# A nanobody against acylphosphatase, swap by swap

Our target was acylphosphatase, a small enzyme that hydrolyses acyl phosphates. The site on it spanned a helix and the neighbouring strand, a surface mixing charged and nonpolar side chains.

Target sequence: MLMLRAVVRGRVQGVGFRYFVQRRAESIGLTGWVKNLYSGDVQLEACGSDEQVSALIEELRKGPPMSDVSDVEYSTEPADKSPFLSFDVRF

Starting nanobody: QVQLVESGGGLVQAGGSLRLSCAASGRNFYLLSMGWFRQAPGKERESVAAISNSGGSTHYADSVKGRFTISRDNSKNTVYLQMNSLKPEDTAVYYCAASDRYSKDWNVRYKYWGQGTQVTVSS

Structure prediction before any mutation:
Amino acid sequence: MLMLRAVVRGRVQGVGFRYFVQRRAESIGLTGWVKNLYSGDVQLEACGSDEQVSALIEELRKGPPMSDVSDVEYSTEPADKSPFLSFDVRF
Amino acid sequence: QVQLVESGGGLVQAGGSLRLSCAASGRNFYLLSMGWFRQAPGKERESVAAISNSGGSTHYADSVKGRFTISRDNSKNTVYLQMNSLKPEDTAVYYCAASDRYSKDWNVRYKYWGQGTQVTVSS
Repeated sequence: MLMLRAVVRGRVQGVGFRYFVQRRAESIGLTGWVKNLYSGDVQLEACGSDEQVSALIEELRKGPPMSDVSDVEYSTEPADKSPFLSFDVRF
Repeated sequence: QVQLVESGGGLVQAGGSLRLSCAASGRNFYLLSMGWFRQAPGKERESVAAISNSGGSTHYADSVKGRFTISRDNSKNTVYLQMNSLKPEDTAVYYCAASDRYSKDWNVRYKYWGQGTQVTVSS
């Protein structure tokens, strides 16, 4: 099981990005959270299998139709279990 | 932490085909985007093709578009470059590379590099 940490850059706020991430993460079976940063970026953490985390990274590159993702920076570390019960939008 | 080993290079006549393989070692292969690069003598290294971590997106240099196909098999920790309709100008050392970053223009820093495999296309 992996813990993913990611920052998404581009035109990614005010375009439904956080809810897009939440819906995709739930569909994949990931737990975690997503929030807007004051920098204009979107930040998230997600926990799941290697395949689930990889699938989410792919969705982050796409984004919702009104977004324009320019960059996704991410890192992972091993995790024994998820510290999250669901996938939440944070403010 | 990731080691990359290319294979499948060799000598081929113009119009022929080769398939390059890149075997990766390490647990994080599923998470890495992969690329093929090439460098001819006296030239700068150039990007040839790239593929996303899941294989859902690909990118090609204009000079190889329609002739080369990048693919990956995450169950085997392997990336492939199928090279068809080879031309003498495709002669180069081909390198496999890996990155843990995505950029829209596919212009990212690659952290891990293989040692290269020679491809020679005779006229």

Every structure and outcome here was computed, and none was measured. Residues are numbered sequentially along each chain, without an antibody scheme.

At the start, the nanobody's CDR1 and CDR2 loops met the target helix around S54 and E58, while CDR3 ran along the target from D68 to Y74. Each round changed the best design so far, which I'll call the baseline, and was judged against it.

## The helix face

We began with Y30L in CDR1, and computed binding went up. The tyrosine's backbone had hydrogen-bonded to target S54. Leucine kept that bond and also rested against target E51, so its smaller aliphatic side chain may have fitted the helix more snugly. Y30L joined the baseline.

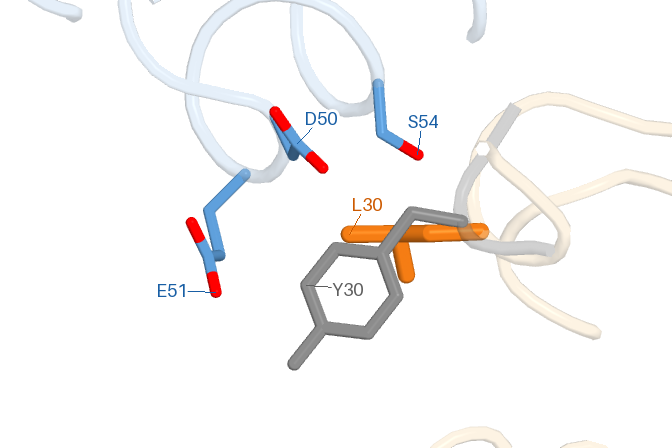
Y30L, with the old side chain in gray, the new one in orange, and target D50, E51 and S54 in blue. The close-ups each come from a single predicted structure, whose polar contacts are dashed; only those that persist from model to model count as bonds in the text.

Round two, N53S in CDR2, was expected to reduce affinity sharply. The asparagine had hydrogen-bonded to both the backbone and the side chain of target S54. With serine, the nanobody could not be placed reliably, perhaps because the shorter side chain could not make those bonds. N53 stayed.

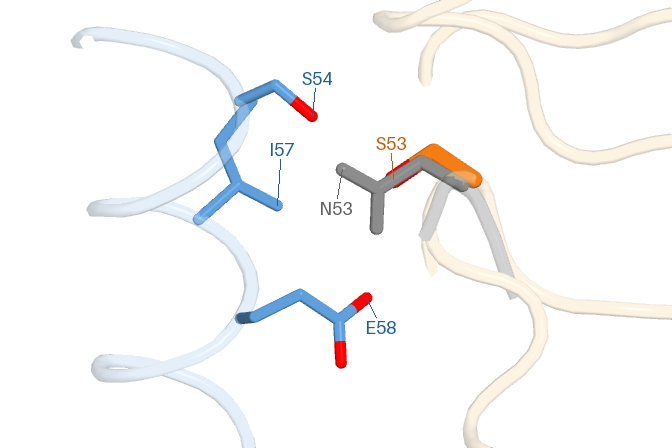
N53S beside target S54, I57 and E58.

## The strand beside CDR3

Next came D100L, which was expected to enhance affinity. The aspartate had lain against target Y74. Leucine did too, and it added a hydrogen bond between the main chains. A nonpolar neighbour plausibly suited the aromatic ring better and let the loop settle against the strand. This swap was carried forward.

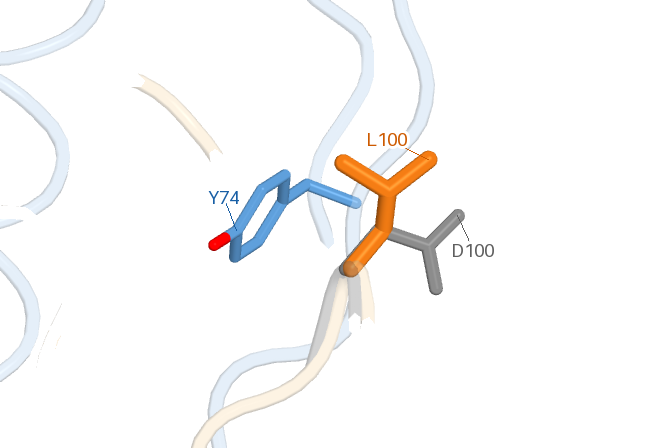
D100L next to target Y74.

With K104R, further along CDR3, computed binding went down. Lysine had formed a salt bridge with target D68 while leaning on target S70 and pairing with its backbone. Arginine kept all of that and added a hydrogen bond to the backbone of target V69. The contacts did not explain the loss, so be wary of judging a swap by an extra bond. The baseline kept lysine.

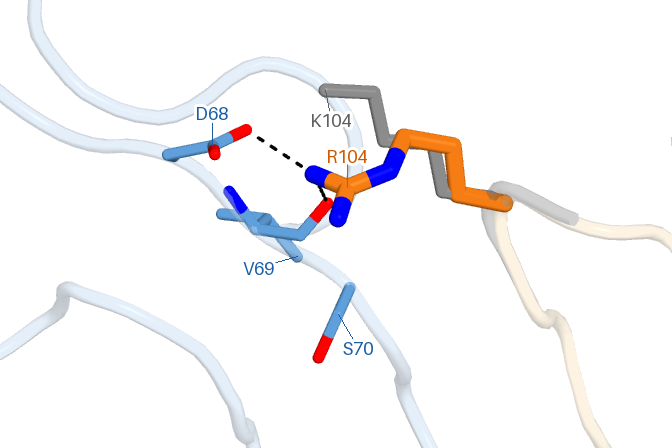
K104R with target D68, V69 and S70.

## Where CDR1 met the helix

In round five, L31N was expected to hurt badly. Leucine had nestled among target V53, S54 and T76, between helix and strand. Asparagine preserved the backbone hydrogen bond to target Y74, but its packing shifted to target I57. A polar amide was probably a poor match for this largely nonpolar patch, and the swap was dropped.

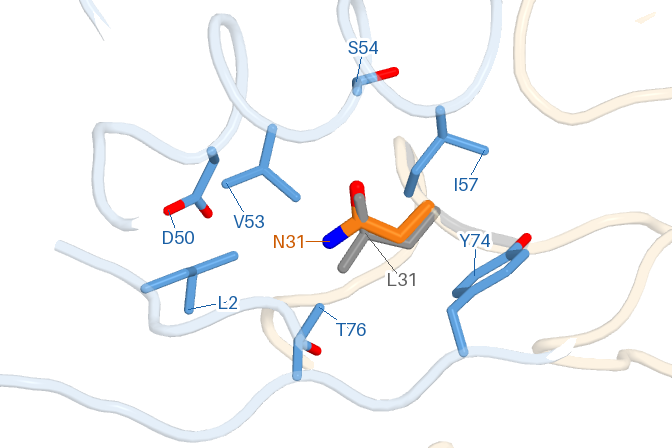
L31N among target residues including V53, S54, I57, Y74 and T76.

One position back, L30D sent computed binding steeply down. Leucine had been lying against target D50 and E51, and the aspartate variant had no dependable docking arrangement. Repulsion from those acidic neighbours was a likely cause. Leucine remained.

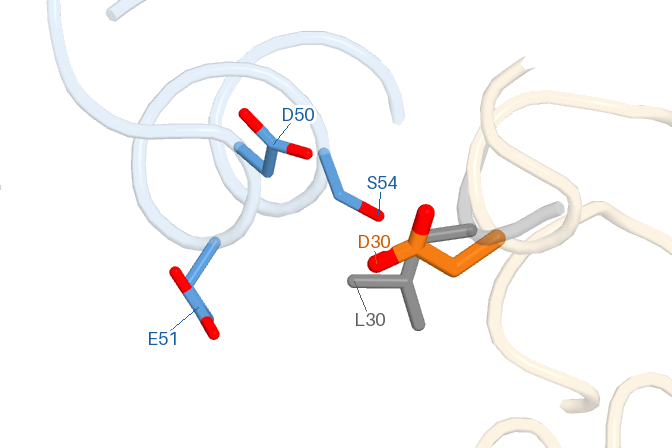
L30D near target D50, E51 and S54.

## Across the strand and helix

Round seven, Y102R in CDR3, was expected to reduce affinity greatly. Tyrosine had rested on target R61 and V72 and paired with the V72 backbone. No trustworthy complex emerged with arginine. My inference is that it gave up a useful ring and brought positive charge close to target R61. Y102 was retained.

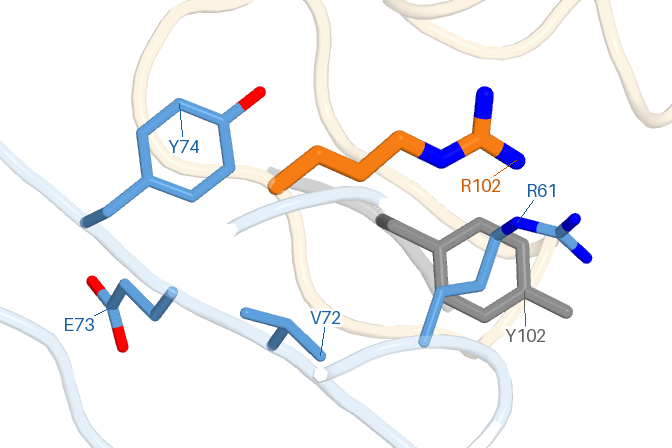
Y102R laid onto the earlier design's pose, with target R61, V72, E73 and Y74.

Then came N53Y + S103D, and computed binding fell a long way. Binder N53 had hydrogen-bonded to target S54, and binder S103, in CDR3, to the backbone of target S70. The variant's placement was uncertain. Tyrosine might have crowded the helix, or aspartate might have been repelled by the acidic strand, but the round could not separate them. Neither was kept.

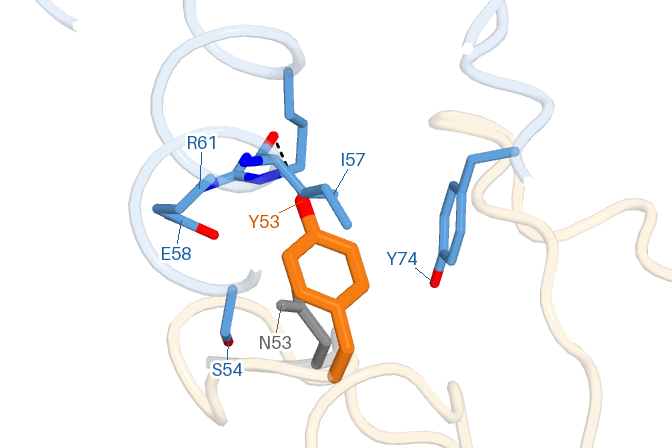
N53Y with target S54, I57, E58, R61 and Y74.

The CDR3 pair R101V + K104Y was expected to hurt severely. Binder R101, although near the positive target R9, had lain against target D71 and E73 and formed a salt bridge with D71. Binder K104 had its bridge to target D68. The variant found no convincing position, possibly because it had lost both charges, though neither swap could be blamed alone. The baseline stood.

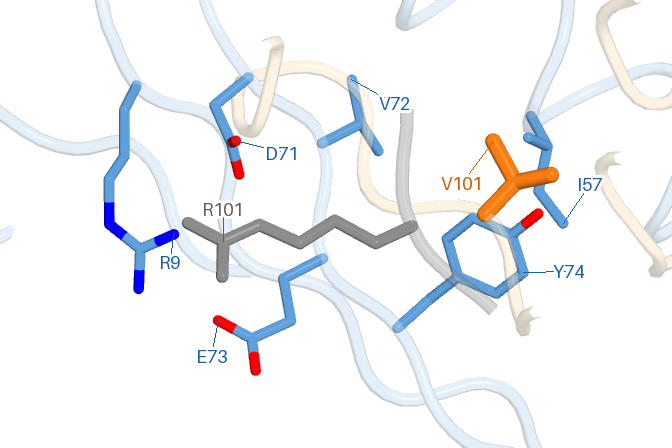
R101V superimposed on the earlier design's pose, with target residues including R9, D71 and E73.

## From one end of the helix to the other

Round ten was R27I in CDR1, and computed binding stayed about level. Arginine had only grazed target L2 and D50, and isoleucine made no lasting contact. Nearby, binder N28 gained a hydrogen bond to target D50, while binder L31 traded target V53 and S54 for L2. Position 27 seemed peripheral, and the swap was not adopted.

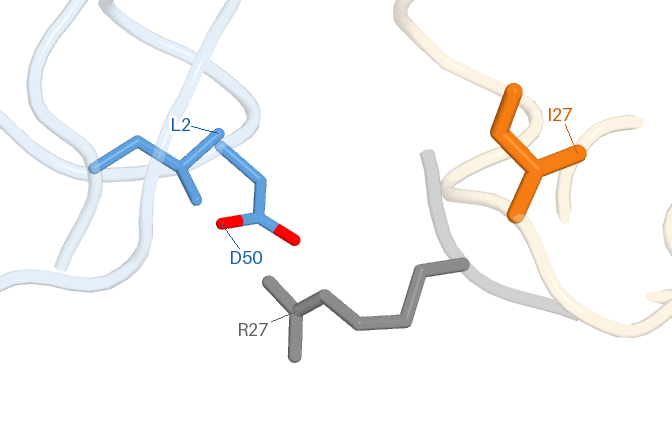
R27I near target L2 and D50.

In CDR2, S52N + G56S was expected to enhance affinity greatly. Binder S52 had hydrogen-bonded to target E58 in the starting design, but in this baseline both it and G56 merely brushed target E58 and R61. The new asparagine and serine each hydrogen-bonded to E58, and binder N28 gained a bond to target T76. A carboxylate can accept hydrogen bonds from several directions, so surrounding it with donors probably explained the gain. Neither swap was tested alone, and they entered the baseline together.

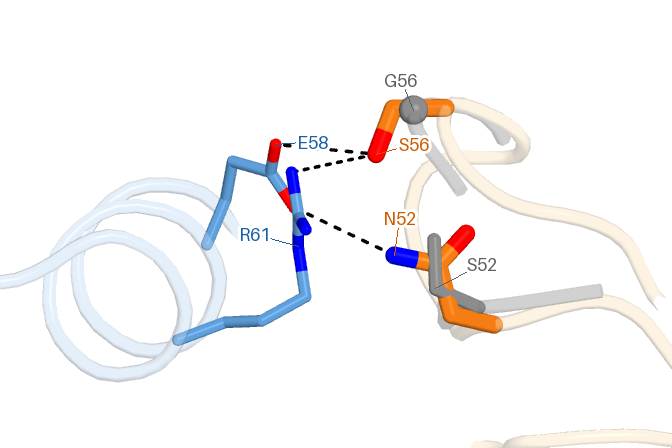
S52N + G56S with target E58 and R61.

Back in CDR1, L30H drove computed binding far down. Leucine had touched target D50 and E51 and bonded through its backbone to target S54. Histidine stayed against D50 and hydrogen-bonded to its backbone, but let go of E51 and S54. Binder N28 and L31 also lost their contacts with target T76, and binder N53 lost its bond to the target S54 backbone. The polar ring apparently unsettled its neighbours, and it was discarded.

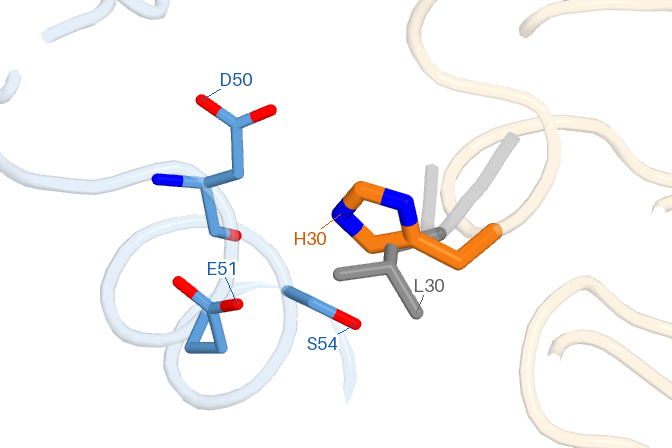
L30H beside target D50, E51 and S54.

## Between helix and strand

Round thirteen, Y102W + S103I in CDR3, was expected to hurt a great deal. Binder Y102 had sat against target R61 and V72, while S103 only skimmed target S70 and D71. The variant could not be positioned with any certainty. Added bulk at either position may have disturbed the pairing with the strand, and both swaps were set aside.

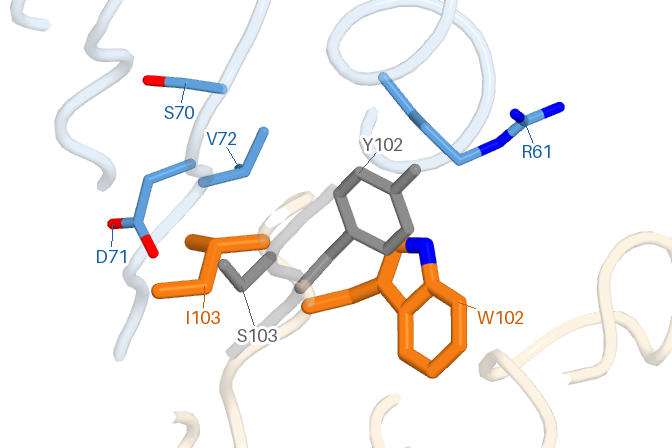
Y102W + S103I laid onto the earlier design's pose, with target R61, S70, D71 and V72.

With L31F, computed binding dropped sharply. In this baseline the CDR1 leucine touched target V53, S54, I57 and T76. Phenylalanine kept those contacts and reached target L2 and D50 as well. But binder L30 came away from target E51, and binder N53 lost its bond to the target S54 backbone. The ring may have been too large to fit without displacing its neighbours, so leucine stayed.

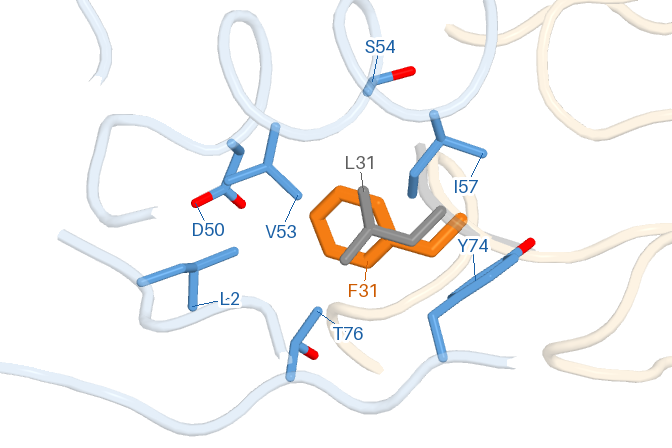
L31F among target L2, D50, V53, S54, I57, Y74 and T76.

In CDR2, S57R was expected to help. Serine had scarcely reached target R61, whereas arginine lay against it, and binder Y102 stopped packing against target V72. Charge alone would argue against this swap. Arginines can stack, however, and the added contact may have outweighed the repulsion. S57R went into the baseline.

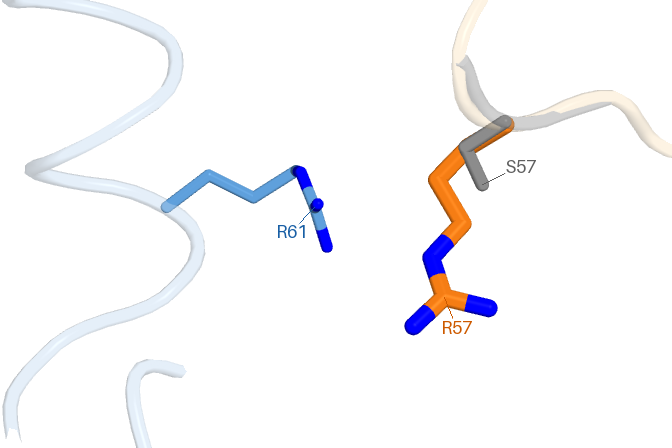
S57R next to target R61.

Round sixteen, R101W in CDR3, was expected to reduce affinity substantially. Arginine had supplied the salt bridge to target D71 and lain along D71 and E73. With tryptophan there was no reliable model of the complex. As with the earlier pair containing R101V, this suggested that the acidic stretch preferred a positive partner, despite target R9 nearby. R101 remained.

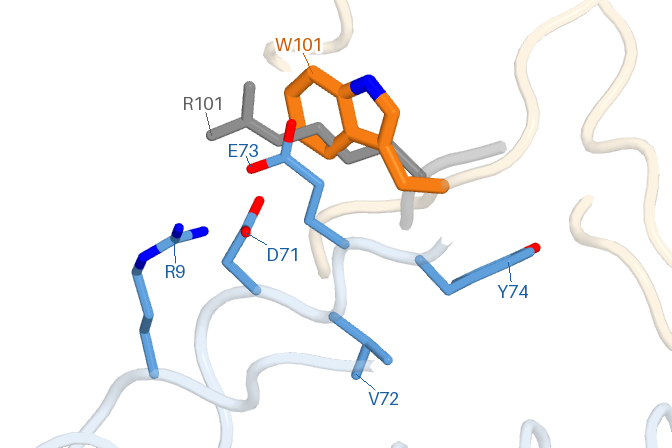
R101W overlaid on the earlier design's pose, with target R9, D71, V72, E73 and Y74.

With L31H + S103N, computed binding went down steeply. Histidine kept the leucine's contacts and added packing against target D50 and a hydrogen bond to its backbone. At binder position 103, asparagine bonded to target D71 just as serine had in this baseline. Binder N53, though, again lost its bond to the target S54 backbone. The resemblance to L31F made histidine a suspect, but the pair did not isolate it. Neither swap was kept.

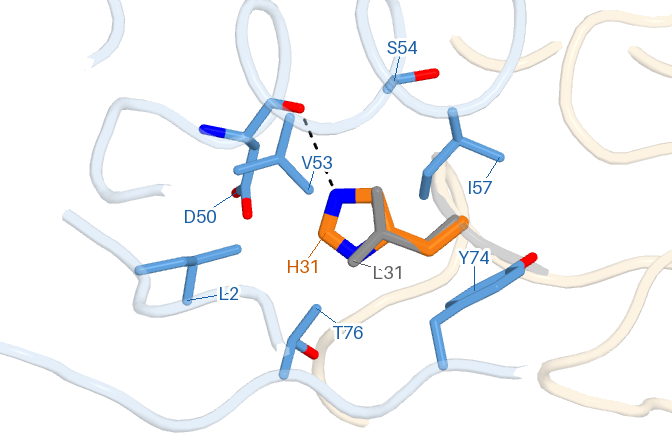
L31H among target residues including D50, V53, S54, I57 and T76.

## The whole interface

The best design carried Y30L + S52N + G56S + S57R + D100L. Its interface was predicted with confidence, and its computed binding was far above that of the starting nanobody.

Final sequence: QVQLVESGGGLVQAGGSLRLSCAASGRNFLLLSMGWFRQAPGKERESVAAINNSGSRTHYADSVKGRFTISRDNSKNTVYLQMNSLKPEDTAVYYCAASLRYSKDWNVRYKYWGQGTQVTVSS

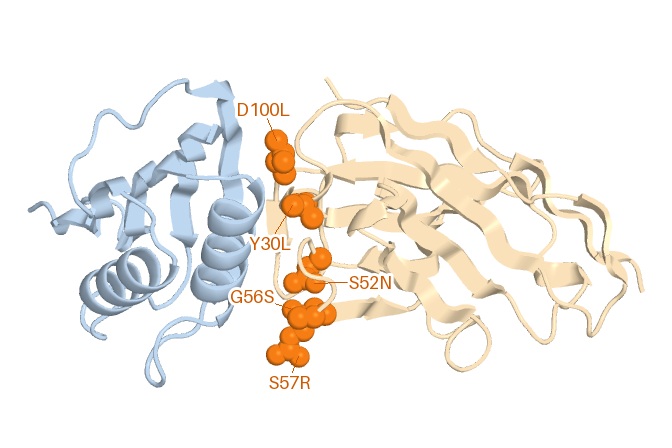
The final complex, with the target in pale blue, the binder in pale orange, and side chains that differ from the start as orange spheres.

So what did this target want? In CDR1, the predictions favored medium-sized aliphatic side chains, with L30 against target D50 and E51, and L31 among target V53, I57 and T76. In CDR2, they favored hydrogen-bond donors: binder N53 facing target S54, and binder N52, S54 and S56 around target E58. Beside these, they preferred arginine to serine at binder position 57, against target R61.

Along the strand, the predictions favored a CDR3 that paired with the target backbone, with nonpolar L100 on target Y74, aromatic Y102 on target R61, and positive R101 and K104 facing target D71 and D68.

They argued against aspartate or histidine at binder position 30, polar or bulkier residues at 31, and the replacements tried for N53, R101, Y102 and K104, even the conservative K104R. They also disfavored gaining contacts at one residue while its neighbours lost their hold on the helix.